The binder covered a patch of β-strands and neighboring loops on a C2 domain-containing protein from Emiliania huxleyi. Aromatic side chains lay exposed there, accompanied by several acidic residues and a few basic ones. All structures and outcomes described here were computed, so they are predictions of binding rather than measurements.

Target sequence: MRGRAAVLAFGLALVPAAAWREVCVIGAKNLPYTDQLPKDPAPDPWVKVEVDGEELCHSEYIPNKQNPLWKRVKQNGQYSEPACCQVSESQADGYFWFSVFDAENVKWYGDYLGSSGFRLADVEGTFDLELEIDGKVPLDSTGKPSLLTVSVAANPPPPLPPLPPPPPPPPPARRFICV

Starting sequence of the 65-residue minibinder: RRTRKEVENLKISLRRAIRRPPAVKSALRVARKLLREFPDDKEGQELVAELERAVREAERAERRQ

Predicted starting complex, target first:
Amino acid sequence: MRGRAAVLAFGLALVPAAAWREVCVIGAKNLPYTDQLPKDPAPDPWVKVEVDGEELCHSEYIPNKQNPLWKRVKQNGQYSEPACCQVSESQADGYFWFSVFDAENVKWYGDYLGSSGFRLADVEGTFDLELEIDGKVPLDSTGKPSLLTVSVAANPPPPLPPLPPPPPPPPPARRFICV
Amino acid sequence: RRTRKEVENLKISLRRAIRRPPAVKSALRVARKLLREFPDDKEGQELVAELERAVREAERAERRQ
């Protein structure tokens, strides 16, 4: 976890905030149905995020939703809310690849719903990616494409406020002293 | 392990990077990793060769600037 947004960039480091970035998987729209059975055709979508061919993080799945809004991702064994993955400086020039899967089926890896990608350094902000299968974007009956909404932020989270002078706390219970 | 459709989509995306000089180095890293996973894939071998050429061209263009 790297947060430098409020590290007095004006006074101390003048470090470019873009050296630490965040990639968020917001949601998707018009995901295709992969199940031909007559009951419950909507997918259980989740997204895998890769950088340079290695998994960076993946979302939890959203059951039975053609237009999911993801709440959290798992990165390095840790869940994070909102669904944002931390990008290290060594990954700043990376090629990012997003793949969406359906977890509803009993297949071990789920059905593939499409992918898209870009070089991280070329983008910033919130935008839609057309999800492709075999180089083509599937369209629904109204001509609407399957889309993945992602956000790329250049700024790290603000630093924690200065240590508050708390009232005299009781000694912490000795359950988990992580420091 | 990636599925066949996932691999084919990835190769298509990497081939498009040939037209974008800032992206060719990162695309080449991915293509080489994919070829190590599937060393007998002739399309993958060709993709790596094309990306290597694109990287050399991009580096030459940078030196001229």
């Amino acid at each position: 976890m790297r947060g430098r947004a409020a590290v007095l960039a004006f006074g101390l480091a003048l470090v470019p905030a873009a050296a630490w970035r965040e990639v968020c998987v917001i949601g998707a729209k018009n995901l295709p149905y992969t199940d031909q059975l007559p009951k419950d055709p909507a997918p259980d979508p989740w997204v895998k995020v890769e950088v340079d061919g290695e998994e960076l993080c993946h979302s939890e799945y959203i059951p039975n939703k053609q237009n999911p809004l993801w709440k959290r991702v798992k990165q390095n064994g840790q869940y994070s809310e909102p669904a944002c993955c931390q990008v290290s400086e060594s990954q700043a020039d990376g090629y990012f690849w997003f793949s969406v899967f359906d977890a509803e089926n009993v297949k071990w890896y789920g059905d593939y719903l499409g992918s898209s990608g870009f070089r991280l350094a070329d983008v910033e902000g919130t935008f839609d990616l057309e999800l492709e299968i075999d180089g083509k974007v599937p369209l629904d009956s109204t001509g609407k494409p399957s889309l993945l909404t992602v956000s790329v932020a250049a700024n790290p989270p603000p630093p924690l406020p200065p240590l508050p002078p708390p009232p005299p706390p009781p000694p912490p219970a000795r359950r988990f002293i992580c420091v | 392990r990636r599925t066949r459709k996932e691999v084919e989509n990835l190769k298509i995306s990497l081939r498009r990077a040939i037209r974008r000089p800032p992206a060719v180095k990162s695309a080449l890293r991915v293509a080489r990793k994919l070829l190590r996973e599937f060393p007998d894939d002739k399309e993958g071998q060709e993709l790596v060769a094309e990306l290597e050429r694109a990287v050399r061209e991009a580096e030459r263009a940078e030196r001229r600037q």

The binder initially met this surface mainly through two helices. The first ran across the target's Tyr112, Trp97 and Tyr95 and along its loop from Glu132 to Gly135. The second touched Tyr95 and Arg119 and formed salt bridges with Asp52 and Glu54. This design was the first running best.

## Trial 1: positions 10 and 12

With isoleucine in place of Leu10 and valine in place of Ile12, both in the binder's first helix, the design ranked worse. Leu10 had rested against the target's Trp97, and Ile12 against Asp134 and Gly135. The variant could not be placed reliably on the target, so its contacts were unknown. Isoleucine branches closer to the backbone than leucine, and valine is shorter than isoleucine, so either change could have loosened the fit. Neither was kept.

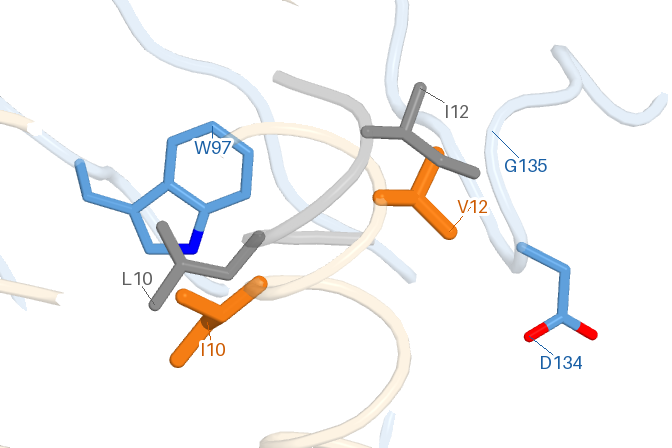
Isoleucine in place of Leu10 and valine in place of Ile12 near the target's Trp97, Asp134 and Gly135, with old side chains in gray, new ones in orange and target residues in blue. Dashes in these pictures mark polar contacts in a single prediction; some don't hold up in repeat predictions, and the text doesn't count them.

## Trial 2: positions 10 and 29

Valine in place of Leu10, together with tyrosine in place of Arg29, made the modelled interaction far weaker. From the binder's second helix, Arg29 had formed a salt bridge with the target's Asp52 and a hydrogen bond to the backbone of Asp93. Tyrosine lacks the charge for that bridge, and valine may have been too short to reach Trp97. No dependable complex emerged, and the two effects could not be separated. Both changes were dropped.

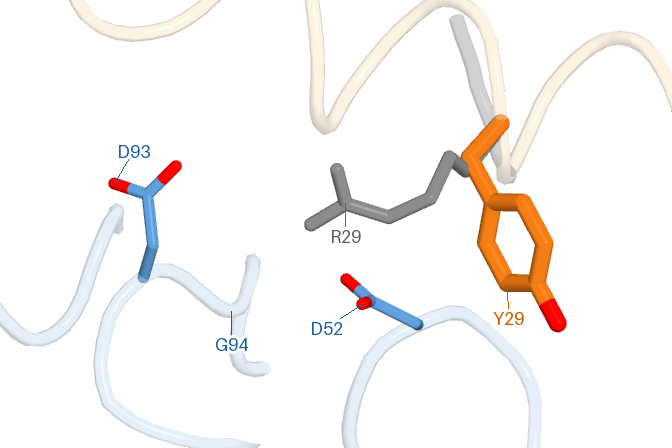
Tyrosine in place of Arg29 beside the target's Asp52, Asp93 and Gly94, with the variant overlaid on the earlier design's pose.

## Trial 3: position 20

The design ranked far worse with phenylalanine in place of Arg20, in the loop between the binder's first two helices. Arg20 had made no consistent contact with the target, and the variant's placement was uncertain, so contacts did not explain the result. Losing a positive charge near a fairly acidic surface, or disturbing the loop, may have contributed. Arginine stayed.

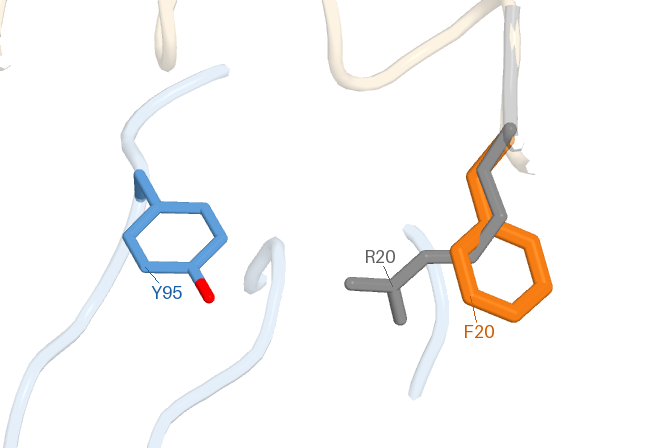
Phenylalanine in place of Arg20, shown with the target's Tyr95 after superposing the variant on the earlier pose.

## Trial 4: positions 2 and 6

Alanine in place of Arg2 and asparagine in place of Glu6 left the modelled interaction much weaker. Near the binder's N-terminus, Arg2 had paired with the target's Glu50 and hydrogen-bonded to the backbone of Gly53. Glu6, in the first helix, had paired with Lys48 and touched Phe101 and Tyr112. Each also lay near a like charge, but removing both complementary pairs probably cost more than it relieved. The variant had no well-defined position on the target and was discarded.

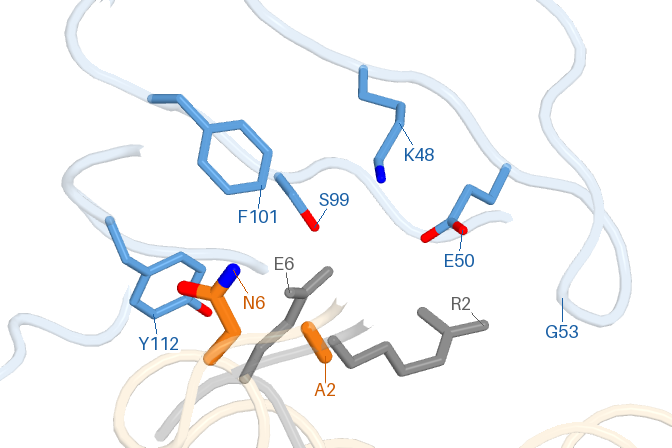
Alanine in place of Arg2 and asparagine in place of Glu6, with the target's Lys48, Glu50, Phe101 and Tyr112.

## Trial 5: position 14

Phenylalanine in place of Leu14, in the binder's first helix, ranked far worse. Leucine had lain against the target's Tyr95, and the variant gave no trustworthy arrangement to compare with it. Although aromatic rings can stack, this larger, more rigid side chain may not have fitted the space beside the tyrosine. The starting design remained the running best.

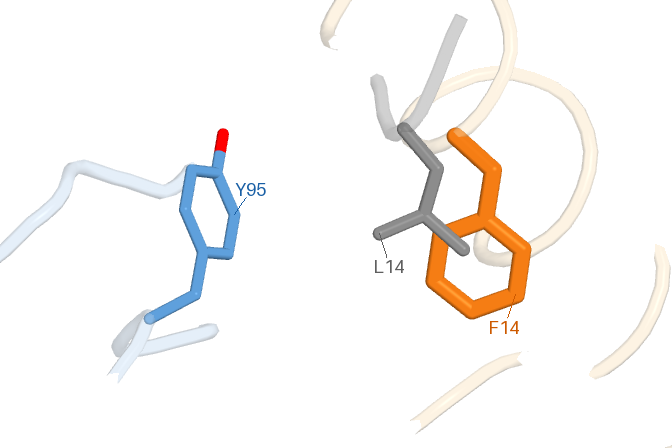
Phenylalanine in place of Leu14 next to the target's Tyr95.

## Trial 6: positions 8 and 10

The modelled interaction grew stronger with lysine in place of Glu8 and tyrosine in place of Leu10, both in the binder's first helix. Glu8 had made no lasting contact, whereas Lys8 reached the target's Asp134, bringing a positive charge to an acidic loop. Tyr10 kept leucine's contact with Trp97, added one with Tyr95 and hydrogen-bonded to the backbone of Gly53. Meanwhile, the binder's Ala23 lost touch with Arg119, and its Ser26 with Tyr95. Either charge complementarity or broader aromatic contact could have produced the gain, and both changes entered the running best.

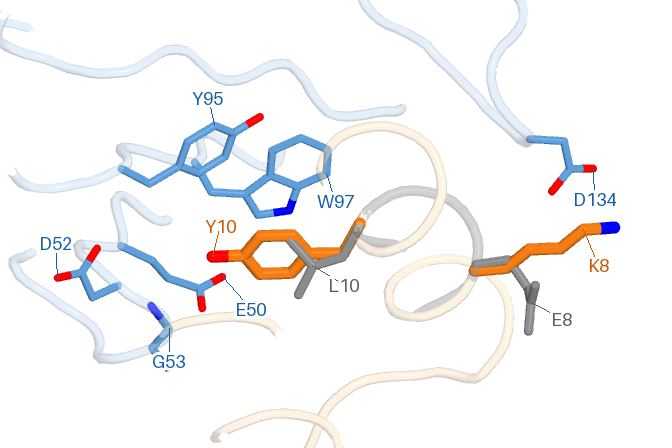
Lysine in place of Glu8 and tyrosine in place of Leu10, with the target's Gly53, Tyr95, Trp97 and Asp134.

## Trial 7: positions 9 and 65

A variant carrying arginine in place of Asn9 and arginine in place of Gln65 ranked far worse than the new running best. Asn9, in the binder's first helix, had nestled against the target's Trp97, Glu132 and Ile133, hydrogen-bonding to Tyr112 and to the backbone of Glu132, Asp134 and Gly135. Gln65, at the C-terminus, had no regular partner on the target. Disruption at position 9 seemed the likelier cause, although no reliable complex was available to confirm it. The pair was rejected.

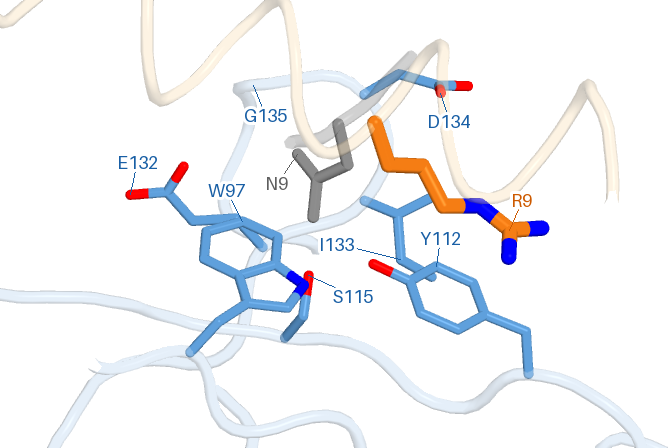
Arginine in place of Asn9 among the target's Trp97, Tyr112 and the loop from Glu132 to Gly135.

## Trial 8: position 9

Arginine in place of Asn9, this time alone, again made the modelled interaction far weaker. This change was therefore sufficient for a large loss, and once more the binder's placement was unresolved. Nearby acidic residues might have welcomed a positive charge, but arginine was probably too long for a site where a compact side chain had hydrogen-bonded to the target's backbone. The running best was unchanged.

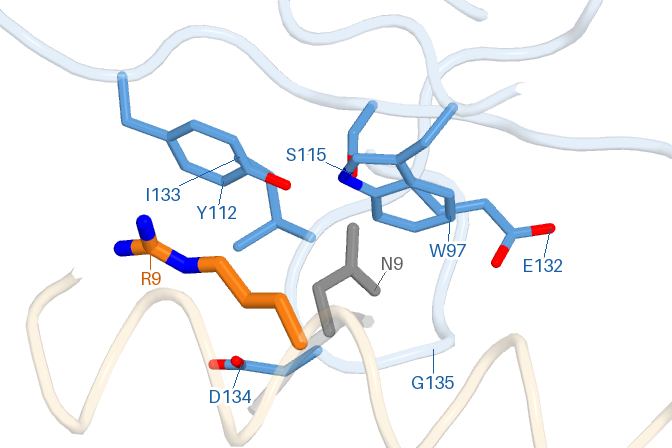
The single change of arginine in place of Asn9, with the target's Trp97, Tyr112, Glu132 and Asp134.

## Trial 9: position 10

With asparagine in place of Tyr10, the design ranked much worse. The binder's tyrosine had spanned the target's Tyr95 and Trp97 while reaching the backbone of Gly53. Asparagine can form hydrogen bonds but offers little reach or nonpolar surface, and the variant found no convincing position. This suggested that the aromatic patch needed a large side chain to cover it, and tyrosine was retained.

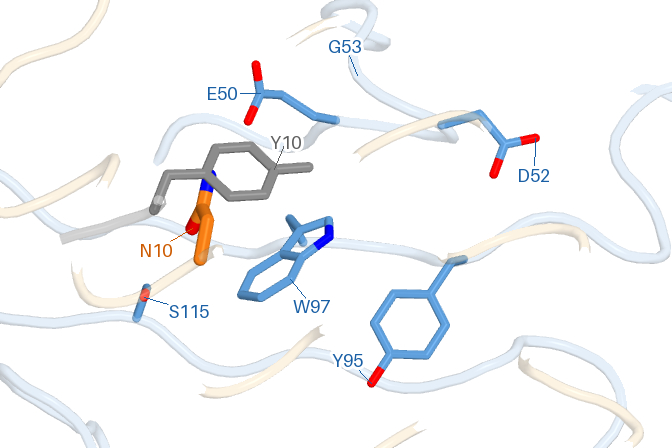
Asparagine in place of Tyr10 near the target's Gly53, Tyr95 and Trp97.

## Trial 10: position 9

Aspartate in place of Asn9 strengthened the modelled interaction. Similar in size to asparagine, it still touched the target's Trp97 and Ile133 and kept the hydrogen bonds to Tyr112 and the backbone of Asp134 and Gly135. It also leaned on Tyr112, but gave up the contacts with Glu132 and brought a like charge near Asp134, which the binder's Lys8 and Ile12 no longer touched. The contacts alone did not account for the gain. A carboxylate may have accepted hydrogen bonds from the backbone amides well enough to outweigh the repulsion. Asp9 joined the running best.

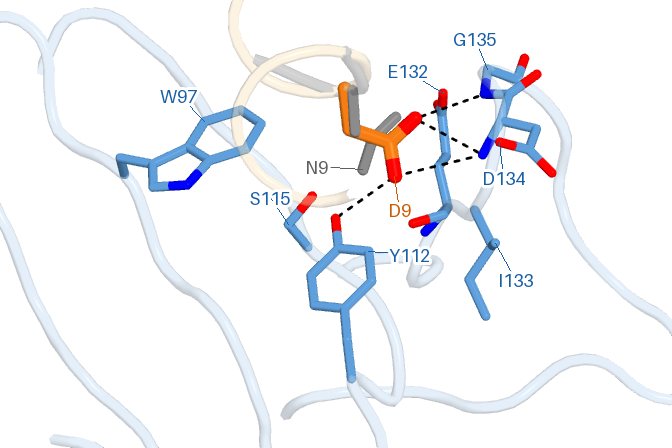
Aspartate in place of Asn9, with the target's Trp97, Tyr112, Ile133, Asp134 and Gly135.

## Trial 11: position 14

The design ranked worse when it carried isoleucine in place of Leu14. Both side chains touched the target's Tyr95, and the variant even added contacts from the binder's Glu6 to Phe101, Tyr10 to Gly53 and Ile12 to Asp134. These offered no explanation for the decline. Isoleucine's branching near the backbone may have suited the helix or the tyrosine ring less well, and leucine was kept.

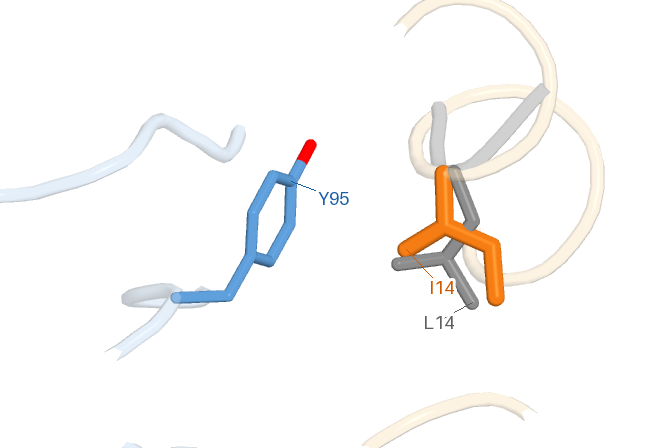
Isoleucine in place of Leu14 beside the target's Tyr95.

## Trial 12: position 3

Proline in place of Thr3, in the loop leading into the binder's first helix, ranked better. Threonine had not engaged the target consistently, whereas proline sat against Phe101, and the binder's Glu6 gained contact with Trp97. In exchange, Tyr10 lost its hydrogen bond to the target's Gly53, and Ile12 and Arg16 lost their contacts with Gly135. Proline's ring often fits well against aromatic side chains, and its rigidity may also have steadied the start of the helix. This variant became the running best.

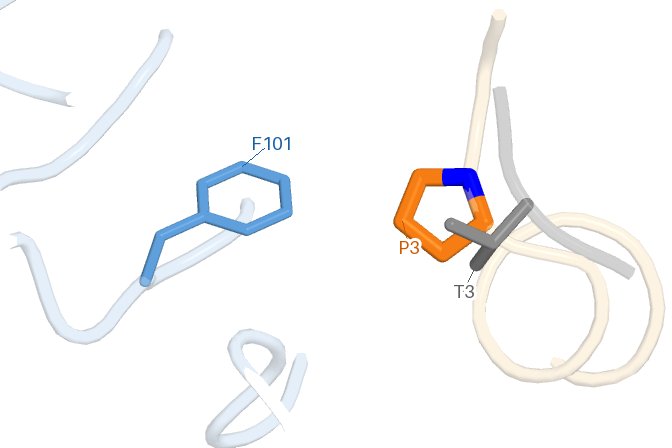
Proline in place of Thr3 alongside the target's Phe101.

## Trial 13: position 14

The modelled interaction became far weaker with tyrosine in place of Leu14. Where the binder's leucine had met the target's Tyr95, the new side chain could not be located with any certainty. The result echoed that for phenylalanine, suggesting that an aromatic ring was too bulky here with or without a hydroxyl. The change was not adopted.

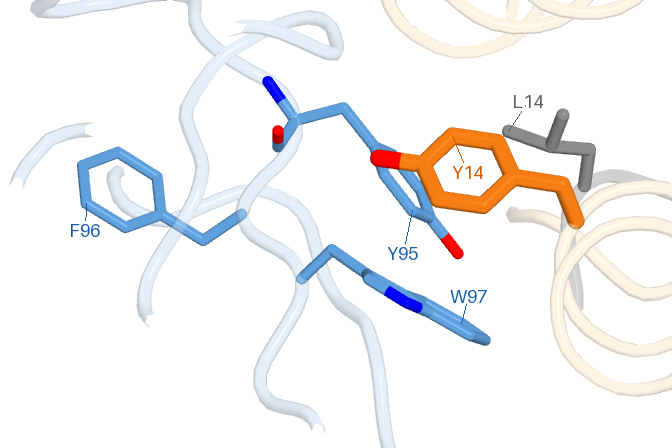
Tyrosine in place of Leu14 with the target's Tyr95, Phe96 and Trp97, the variant overlaid on the earlier design's pose.

## Trial 14: position 14

Asparagine in place of Leu14 also ranked far worse, and left the binder without a credible placement. Excess bulk could not explain this loss, since asparagine roughly resembles leucine in shape. Its polar amide probably made a poor substitute for the nonpolar contact with the target's Tyr95. The position appeared sensitive to both shape and hydrophobicity, and leucine again stayed.

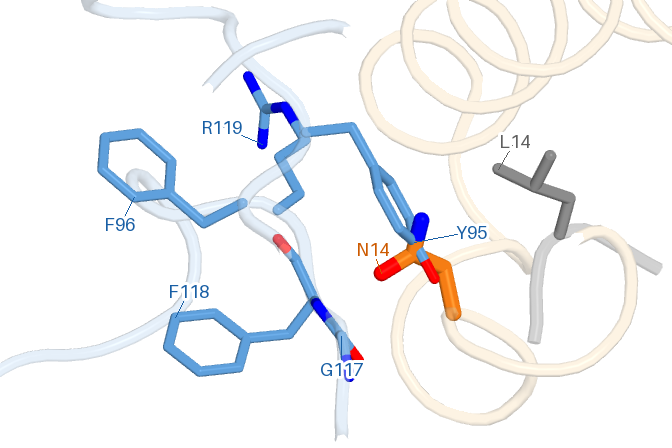
Asparagine in place of Leu14 with the target's Tyr95, Phe118 and Arg119, after superposition on the earlier pose.

## Trial 15: position 6

With glutamine in place of Glu6, the modelled interaction weakened. In the running best, the binder's Glu6 hydrogen-bonded to the target's Trp97 and Ser99 and touched Trp97 and Tyr112, despite the nearby negative charge of Glu50. Glutamine turned that repulsion into a hydrogen bond and retained Ser99 and Tyr112, but lost Trp97, as did the binder's Asp9. Elsewhere, the binder's Pro3 reached Tyr109, Tyr10 regained its bond to Gly53, and Arg20 formed a salt bridge with Asp122. Reduced engagement of Trp97 may have outweighed these additions, and the change was set aside.

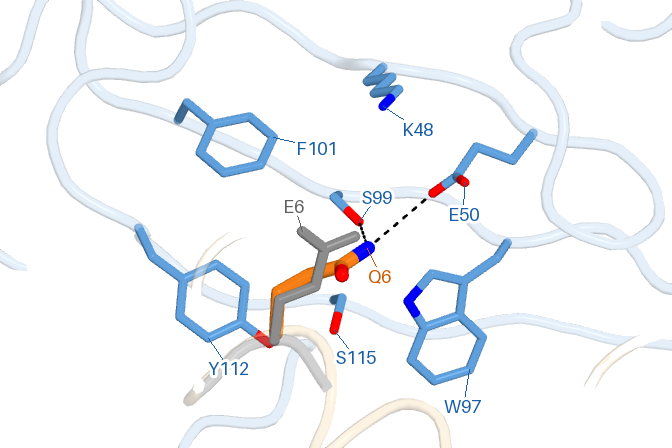
Glutamine in place of Glu6, with the target's Glu50, Trp97, Ser99 and Tyr112.

## The final design and the target's preferences

The best design overall came from trial 12 and ranked far better than the start, with a confidently predicted interface. It carried proline in place of Thr3, lysine in place of Glu8, aspartate in place of Asn9 and tyrosine in place of Leu10.

Final sequence: RRPRKEVKDYKISLRRAIRRPPAVKSALRVARKLLREFPDDKEGQELVAELERAVREAERAERRQ

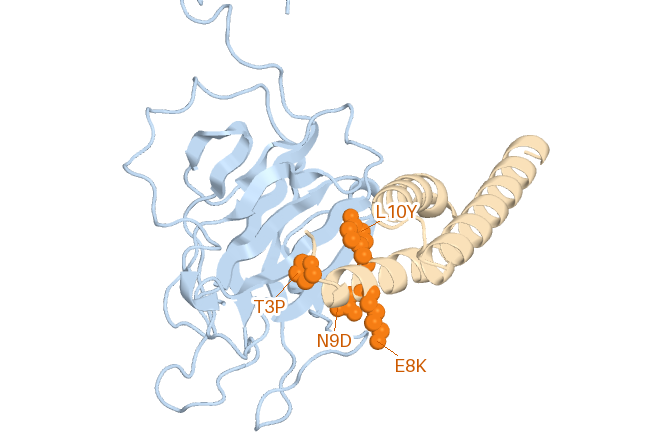
The whole final complex, with the target in pale blue, the binder in pale orange and the side chains that differ from the start as orange spheres.

The predictions favored a binder that covered the target's aromatic residues with closely matched shapes: proline at position 3 against Phe101, a large side chain such as tyrosine at 10 across Tyr95 and Trp97, and leucine at 14 against Tyr95. They also favored well-placed hydrogen-bond acceptors, with glutamate at 6 for Trp97 and Ser99 and a compact aspartate at 9 for Tyr112 and the backbone of Asp134 and Gly135.

Around this core, the binder's Arg2, Lys8, Arg16, Arg29 and Lys33 formed salt bridges with the target's Glu50, Asp134, Glu132, Asp52 and Glu54, respectively, although none was tested alone. Its Ser13, Ser26 and Val30 completed the cover of Tyr95.

The predictions disfavored arginine at 9, a small polar residue at 10, glutamine at 6, phenylalanine at 20, and aromatic, polar or β-branched replacements at 14. At positions 6 and 9, they favored local fit and hydrogen bonding even at the price of a nearby like charge.